# An antibody Fv against the FDX-ACB domain of phenylalanine–tRNA ligase

The binder covers a patch of strands, a neighbouring loop and the tail of its target, the FDX-ACB domain of the phenylalanine–tRNA ligase beta subunit from Geobacter sulfurreducens. Every structure and outcome here comes from prediction, and none has been measured.

Target: SRFPDTFRDIAILVADETPAADIVRCIDGLRIREIESAAVFDLYKGVHVPEGKKSIAVRVRYRSTEKTLSDDEVSPLHQKVVDSLVAKLGATIR

Starting design: VH: EVQLVESGGGLVKPGGSLKLSCAASGFTFSSHPMSWVRQSPEKRLEWVATITDKGSSTYYPDSVKGRFTISRDNAKNTLYLQMSSLRSDDTAIYYCTRSDPFILALDYWGQGTILTVSS VL: DIVVTQSPKFMSTSAGDRVSITCKARQDISNYLNWYQQKPGQSPKLLIYRASNRNTGVPDRFTGSGSGTDFTLTISSVQSEDVADYFCQQNKKYPLTFGAGTKLELK

Folding the sequences together gives this model.
Amino acid sequence: SRFPDTFRDIAILVADETPAADIVRCIDGLRIREIESAAVFDLYKGVHVPEGKKSIAVRVRYRSTEKTLSDDEVSPLHQKVVDSLVAKLGATIR
Amino acid sequence: EVQLVESGGGLVKPGGSLKLSCAASGFTFSSHPMSWVRQSPEKRLEWVATITDKGSSTYYPDSVKGRFTISRDNAKNTLYLQMSSLRSDDTAIYYCTRSDPFILALDYWGQGTILTVSS
Amino acid sequence: DIVVTQSPKFMSTSAGDRVSITCKARQDISNYLNWYQQKPGQSPKLLIYRASNRNTGVPDRFTGSGSGTDFTLTISSVQSEDVADYFCQQNKKYPLTFGAGTKLELK
């Protein structure tokens, strides 16, 4: 696409046993055309994290082949991503 | 609206004991690991204890291990630090701090309570 | 223990100047480095988390950068309310450790 992407980062808490690949698979499963990519870029378990949980940072890139997406256009798509992670993986968010 | 209010500081002789409390409000206390951090008269910050959200694990640096005990009462939204075998170099302002597990930082600090250990 | 070494200890500057404070870790801590601001008479407040992310309400003039072992806090145009002590803190692993602090003053 000749139009620039934009991205949103999500920090989520999931159970220790949740594979990082499940997060990407969950997002890909939404079949949202404007999602160019999703990647886990940090995984942390330590001082700040509740018991039995791990903190995962995910970057979701949004792009259109037709225009540069505005914040108002990305936000509802991003909310669908967040809602799916909560519903399907039991993730909690900030 | 998050509030952390420490209490229980005072003047104690070397070898003495003291228990600090921290009353938490404005958030779901039982969902957050909590820590104590102290600040010396020279303004140096030192982490002194962390307790997990459920209270099943505690962590300490070597400087206080065996002398300090962190605990929490999730029903009362209160964090505690029991200190014993106090030394003059334990003199500090003691801050109650909250972990934010999404940003991985101590995101709220109380106003502190002062412990002075002196003869 | 992962020692973090902060410099300078003191900085005297003029309003509007650009200043930088450095924090060096003795070993790789990835991006697990936070910055705290402590104004006179106040408790520390979280300024920057995970090396480069501003906490809510932190003005754009504060920028964190770096990864691995070398980290920088930059204030692009110092204002009078920025007079404070600044501390870096690593949380890659226990024990959590803080830098010795940098005192920023205006001339």

The target's strands present Ala11, Ile12, Leu13, Asp42, Tyr44 and Ser55. Its loop runs from Lys45 to Glu51, and its tail carries Thr92, Ile93 and Arg94. Binder residues are marked heavy or light and numbered sequentially along each chain, and unmarked residues are the target's. Each variant is made from, and compared with, the best design so far.

## The edges of the site and the strand face

Problem: Should we prioritize heavy D53N with heavy L104F when choosing binders to make?

Solution: No, predicted binding falls sharply. Heavy Asp53 originally lies against Pro50 and hydrogen-bonds to the Glu51 backbone, while heavy Leu104 rests on Tyr44 and His48. Removing a negative charge near Glu51 sounds helpful, but the variant has no reliable pose, and either mutation could be responsible.

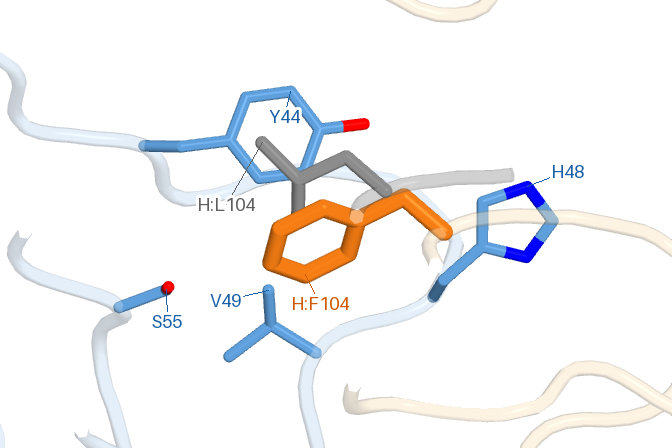
Heavy L104F near Tyr44, His48, Val49 and Ser55, with the old side chain gray, the new one orange and target residues blue. In every panel, a dashed line is a polar contact in that particular model; the discussion ignores those that don't recur across predictions.

Problem: Do heavy F102W and heavy D107R together strengthen or weaken the complex?

Solution: They are predicted to weaken it. Heavy Phe102 nestles against Ala11 to Leu13 and Thr92 to Arg94, and heavy Asp107 grazes Arg94. Tryptophan needs more room, and arginine might repel Arg94, but the pose is too uncertain to show either effect.

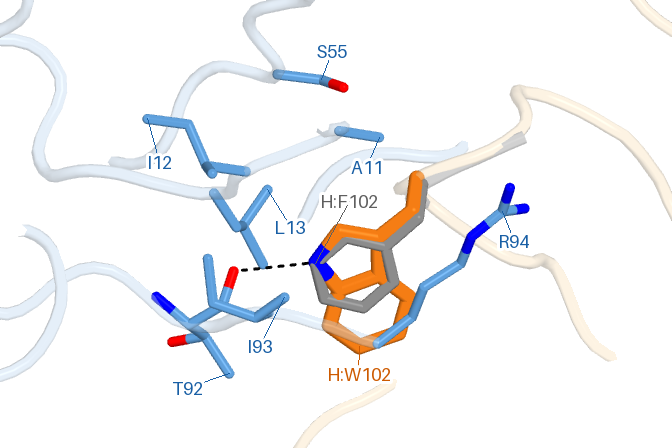
Heavy F102W among Ala11, Ile12, Leu13, Ser55 and Thr92 to Arg94.

Problem: Tell me whether heavy D53K with light Y32I leaves binding better or worse.

Solution: Far worse, by prediction, with no dependable pose. Lysine could pair with Glu51, but cannot accept a hydrogen bond as heavy Asp53 does. Isoleucine lacks both the ring that light Tyr32 lays against Tyr44 and the hydroxyl it offers Asp42. Either loss could matter.

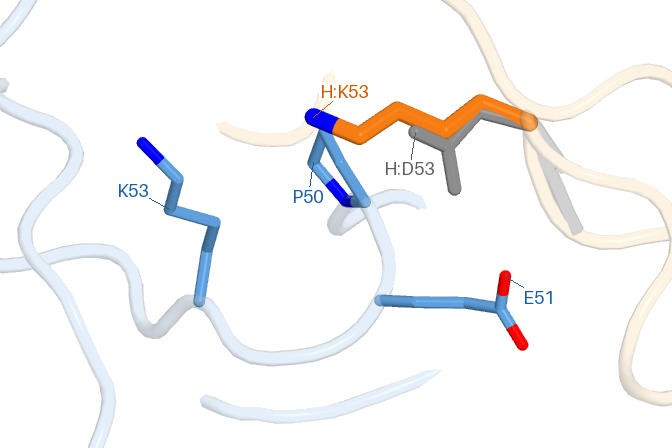
Heavy D53K, overlaid on the earlier design's pose, beside Pro50, Glu51 and Lys53.

Problem: Consider light N31R. Does it raise, lower or preserve binding?

Solution: It preserves predicted binding, and we keep the starting design. Light Asn31 only brushes Asp42, and the arginine makes no lasting contact. An opposite charge nearby does not guarantee a salt bridge.

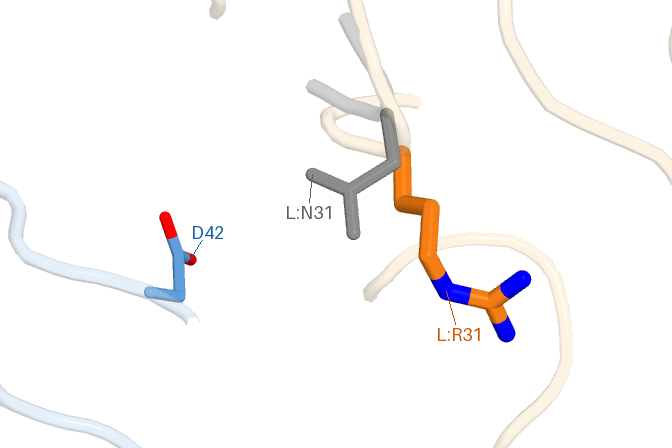
Light N31R near Asp42.

## The loop around His48

Problem: So if we introduce heavy T52K, does binding go down?

Solution: No, predicted binding goes up, and we carry the mutation forward. Heavy Thr52 hydrogen-bonds to Glu51. The longer lysine still lies against Glu51 but reaches the backbone of Gly46 and Val49, whose carbonyl oxygens suit its ammonium group. Heavy Ser57 gains a hydrogen bond to Glu51, while light Arg50 loses its salt bridge to Asp42. The new hold on the loop probably outweighs that loss.

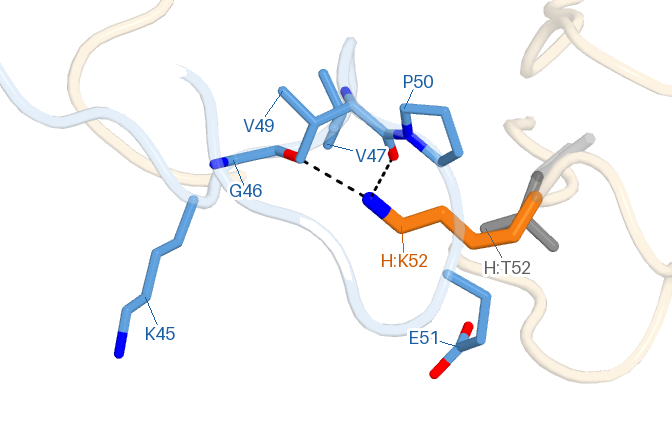
Heavy T52K beside Lys45, Gly46, Val47, Val49, Pro50 and Glu51.

Problem: Does heavy P33M with light N91P deserve priority?

Solution: No, expected binding drops steeply. Heavy Pro33 sits against His48, Val49 and Pro50, and light Asn91 touches His48 and hydrogen-bonds to Tyr44. Methionine may crowd the loop, while proline removes a polar side chain and constrains the backbone. No trustworthy pose emerges to tell us more.

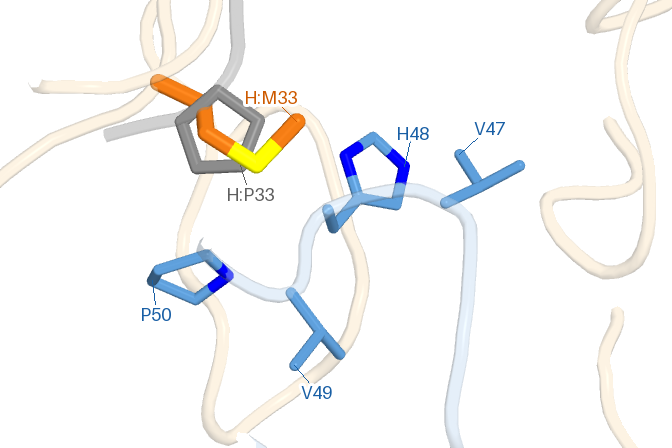
Heavy P33M beside Val47, His48, Val49 and Pro50.

Problem: Does heavy P33E with light N91T strengthen or weaken the complex?

Solution: The pair weakens the modelled complex. Heavy Glu33 hydrogen-bonds to the His48 backbone but gives up proline's contact with Val49 and Pro50. Light Thr91 keeps the backbone bond to Tyr44 and trades the side-chain one for a bond to His48. Burying a charge may cost more than these bonds repay, though the mutations are not separated.

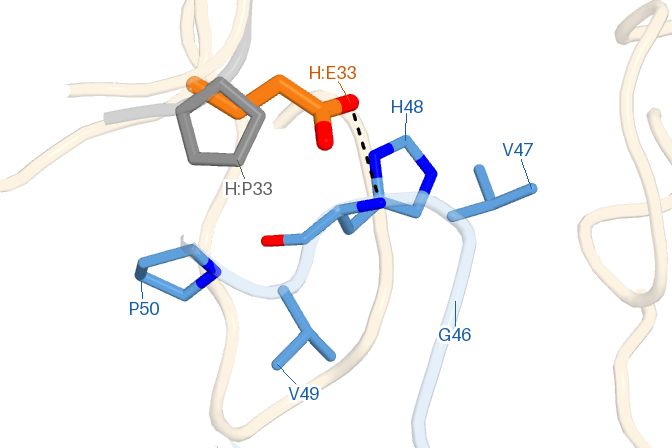
Heavy P33E beside the loop from Gly46 to Pro50.

Problem: Is binding better or worse with heavy S99G and heavy P101Y?

Solution: Much worse in the prediction, and the pose becomes unreliable. Glycine removes the hydroxyl that heavy Ser99 offers His48. Heavy Pro101 fits between Leu13 and Pro50, with its backbone bonded to Ser55, and tyrosine may be too large there. Both mutations could also loosen CDR-H3.

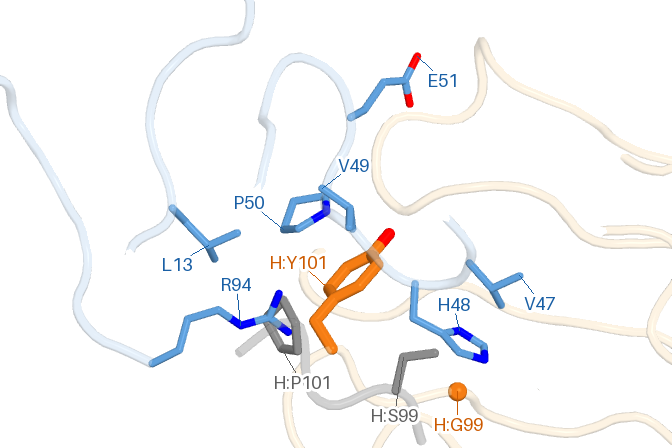
Heavy P101Y and S99G with Leu13, Val47 to Glu51, and Arg94.

Problem: Take light L96I. Does it raise, lower or preserve binding?

Solution: Computed binding is about the same, so we keep leucine. Light Leu96 packs against Val47, which isoleucine only skims, while light Asn91 gains a hydrogen bond to His48. These small changes may offset each other.

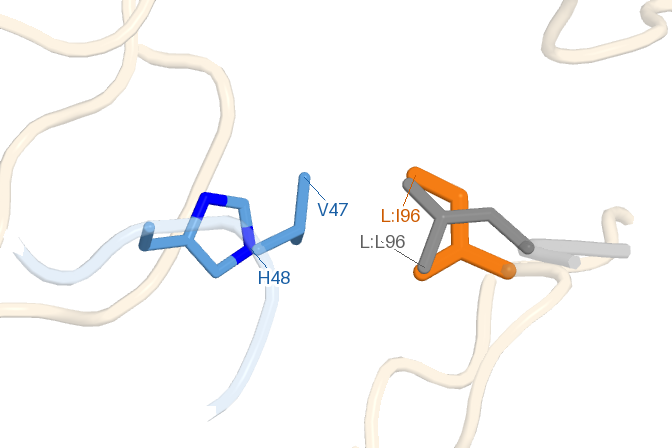
Light L96I near Val47 and His48.

## The hydrophobic patch and the loop's flanks

Problem: If we introduce heavy F102W with light Y32H, does binding go down?

Solution: No, it is predicted to rise, and both mutations stay. Heavy Trp102 keeps phenylalanine's contacts and adds a hydrogen bond to the Thr92 backbone, which its ring NH makes possible. Light His32 retains the bond to Asp42 and the packing on Tyr44, but loses a bond to the Leu43 backbone. Elsewhere, light Arg50 regains its salt bridge, heavy Tyr59 meets Val47 and heavy Asp100 settles against Arg94.

Neither mutation can claim the gain alone. Tryptophan evidently can fit, which casts suspicion on heavy D107R in the earlier pairing, although the background has changed too.

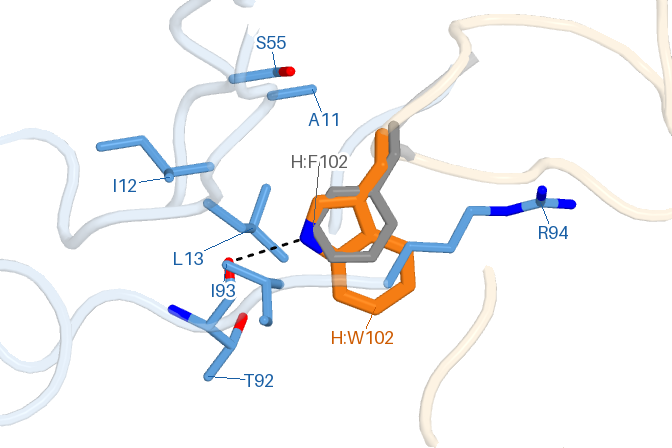
Heavy F102W with Ala11 to Leu13, Ser55, Thr92, Ile93 and Arg94.

Problem: Should we prioritize heavy D53S?

Solution: No, predicted binding falls a long way. Serine still touches Pro50 but loses aspartate's bond to the Glu51 backbone. The backbone of heavy Lys54 to Ser56 now bonds to Glu51, while heavy Tyr59 leaves Val47, heavy Asp100 stops packing on Arg94 and heavy Pro101 loses its bond to Ser55. Aspartate seems to position the wider interface, which also fits the asparagine and lysine variants.

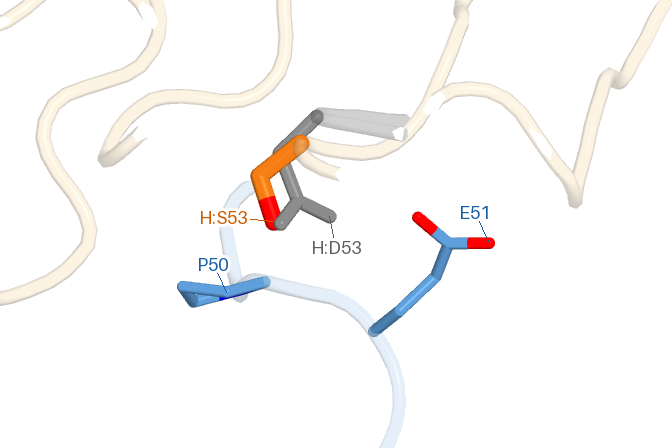
Heavy D53S beside Pro50 and Glu51.

Problem: Does heavy A105E strengthen or weaken the complex?

Solution: It greatly weakens the predicted complex, leaving no convincing pose. Heavy Ala105 hardly reaches His48, so lost contact explains little. A larger, charged side chain may disturb CDR-H3 itself.

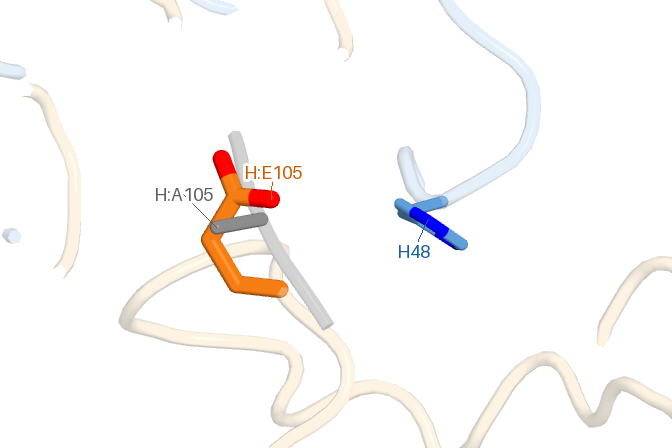
Heavy A105E near His48.

## From His48 to Arg94

Problem: Tell me whether heavy P33A leaves binding better or worse.

Solution: Better, as modelled, and we carry it forward. Alanine keeps proline's contact with His48 but loses Val49 and Pro50, so the contacts do not explain the gain. A small side chain may let the loop settle, consistent with the poorer variants carrying methionine or glutamate here.

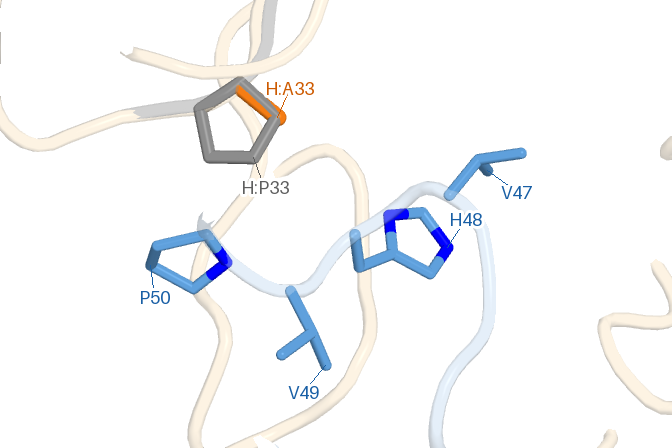
Heavy P33A beside Val47 to Pro50.

Problem: Consider heavy P101I with heavy L104Y. Do they raise, lower or preserve binding?

Solution: They lower predicted binding substantially. Heavy Ile101 still touches Leu13 and Pro50, but loses Val49 and the backbone bond to Ser55. Heavy Tyr104 keeps leucine's contacts and adds hydrogen bonds to Ser55 and His48. Meanwhile, heavy Asp100 loses its salt bridge to Arg94, heavy Ile103 leaves that residue, and heavy Trp102 loses its bond to Thr92. One or both mutations appear to shift CDR-H3 away from the tail.

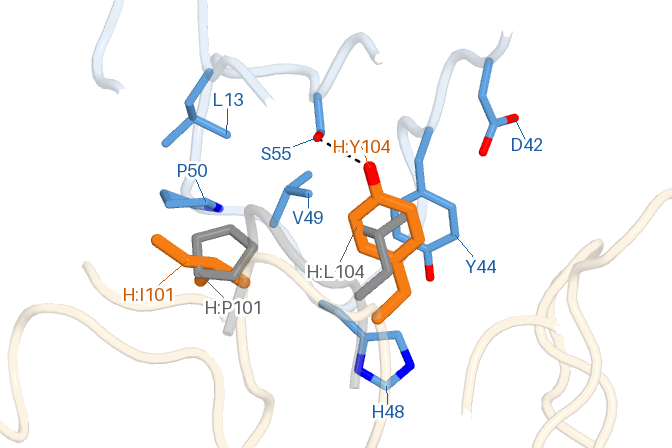
Heavy L104Y and P101I among Leu13, Asp42, Tyr44, His48 to Pro50, and Ser55.

Problem: So if we introduce heavy H32Y and light N55E, does binding drop?

Solution: No, expected binding rises, and we keep both. Light Asn55 scarcely meets Arg94, whereas glutamate, longer and negatively charged, forms a salt bridge with it. Heavy position 32 makes no persistent target contact with either side chain. The bridge is the likelier explanation, but an indirect contribution from tyrosine remains possible.

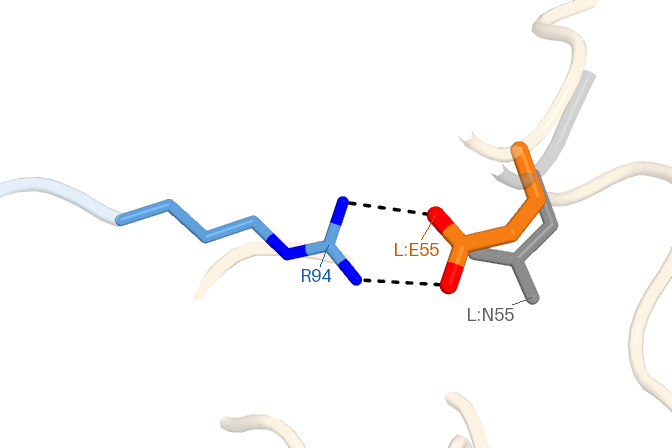
Light N55E beside Arg94.

Problem: Is heavy S99R worth prioritizing?

Solution: No, computed binding falls heavily and no credible pose remains. Heavy Ser99 touches and hydrogen-bonds to His48, and arginine probably overfills that space. Together with the glycine variant, this suggests a place for a small polar side chain.

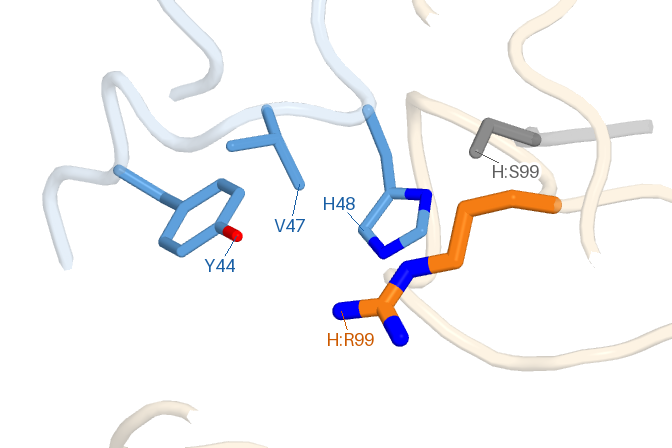
Heavy S99R near Tyr44, Val47 and His48.

## The whole interface

The best design carries heavy H32Y, P33A, T52K and F102W, with light Y32H and N55E. It has a confident modelled interface and is predicted to bind far better than the starting design.

Final design: VH: EVQLVESGGGLVKPGGSLKLSCAASGFTFSSYAMSWVRQSPEKRLEWVATIKDKGSSTYYPDSVKGRFTISRDNAKNTLYLQMSSLRSDDTAIYYCTRSDPWILALDYWGQGTILTVSS VL: DIVVTQSPKFMSTSAGDRVSITCKARQDISNHLNWYQQKPGQSPKLLIYRASNRETGVPDRFTGSGSGTDFTLTISSVQSEDVADYFCQQNKKYPLTFGAGTKLELK

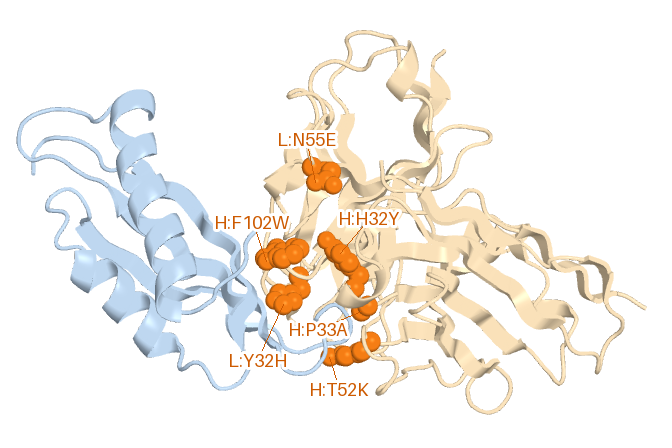
The final complex, with the target pale blue, the binder pale orange and side chains that differ from the start as orange spheres.

What does this target want? Along its loop, the predictions favor lysine at heavy 52 to reach the backbone, and aspartate at heavy 53 despite the nearby Glu51. Around His48, they favor small side chains: alanine at heavy 33 and 105, and serine at heavy 99. Heavy Pro101 and Leu104 are best retained, although they were changed only in pairs.

The preferred design fills the patch between Leu13 and the tail with a large aromatic, heavy Trp102, and meets Tyr44 and Asp42 with a polar ring, light His32. It also matches charges, with light Arg50 facing Asp42, and heavy Asp100 and light Glu55 facing Arg94.

The predictions argue against bulky or charged additions beside His48, against replacing heavy Asp53, and against gaining local hydrogen bonds at the expense of CDR-H3's hold on the tail.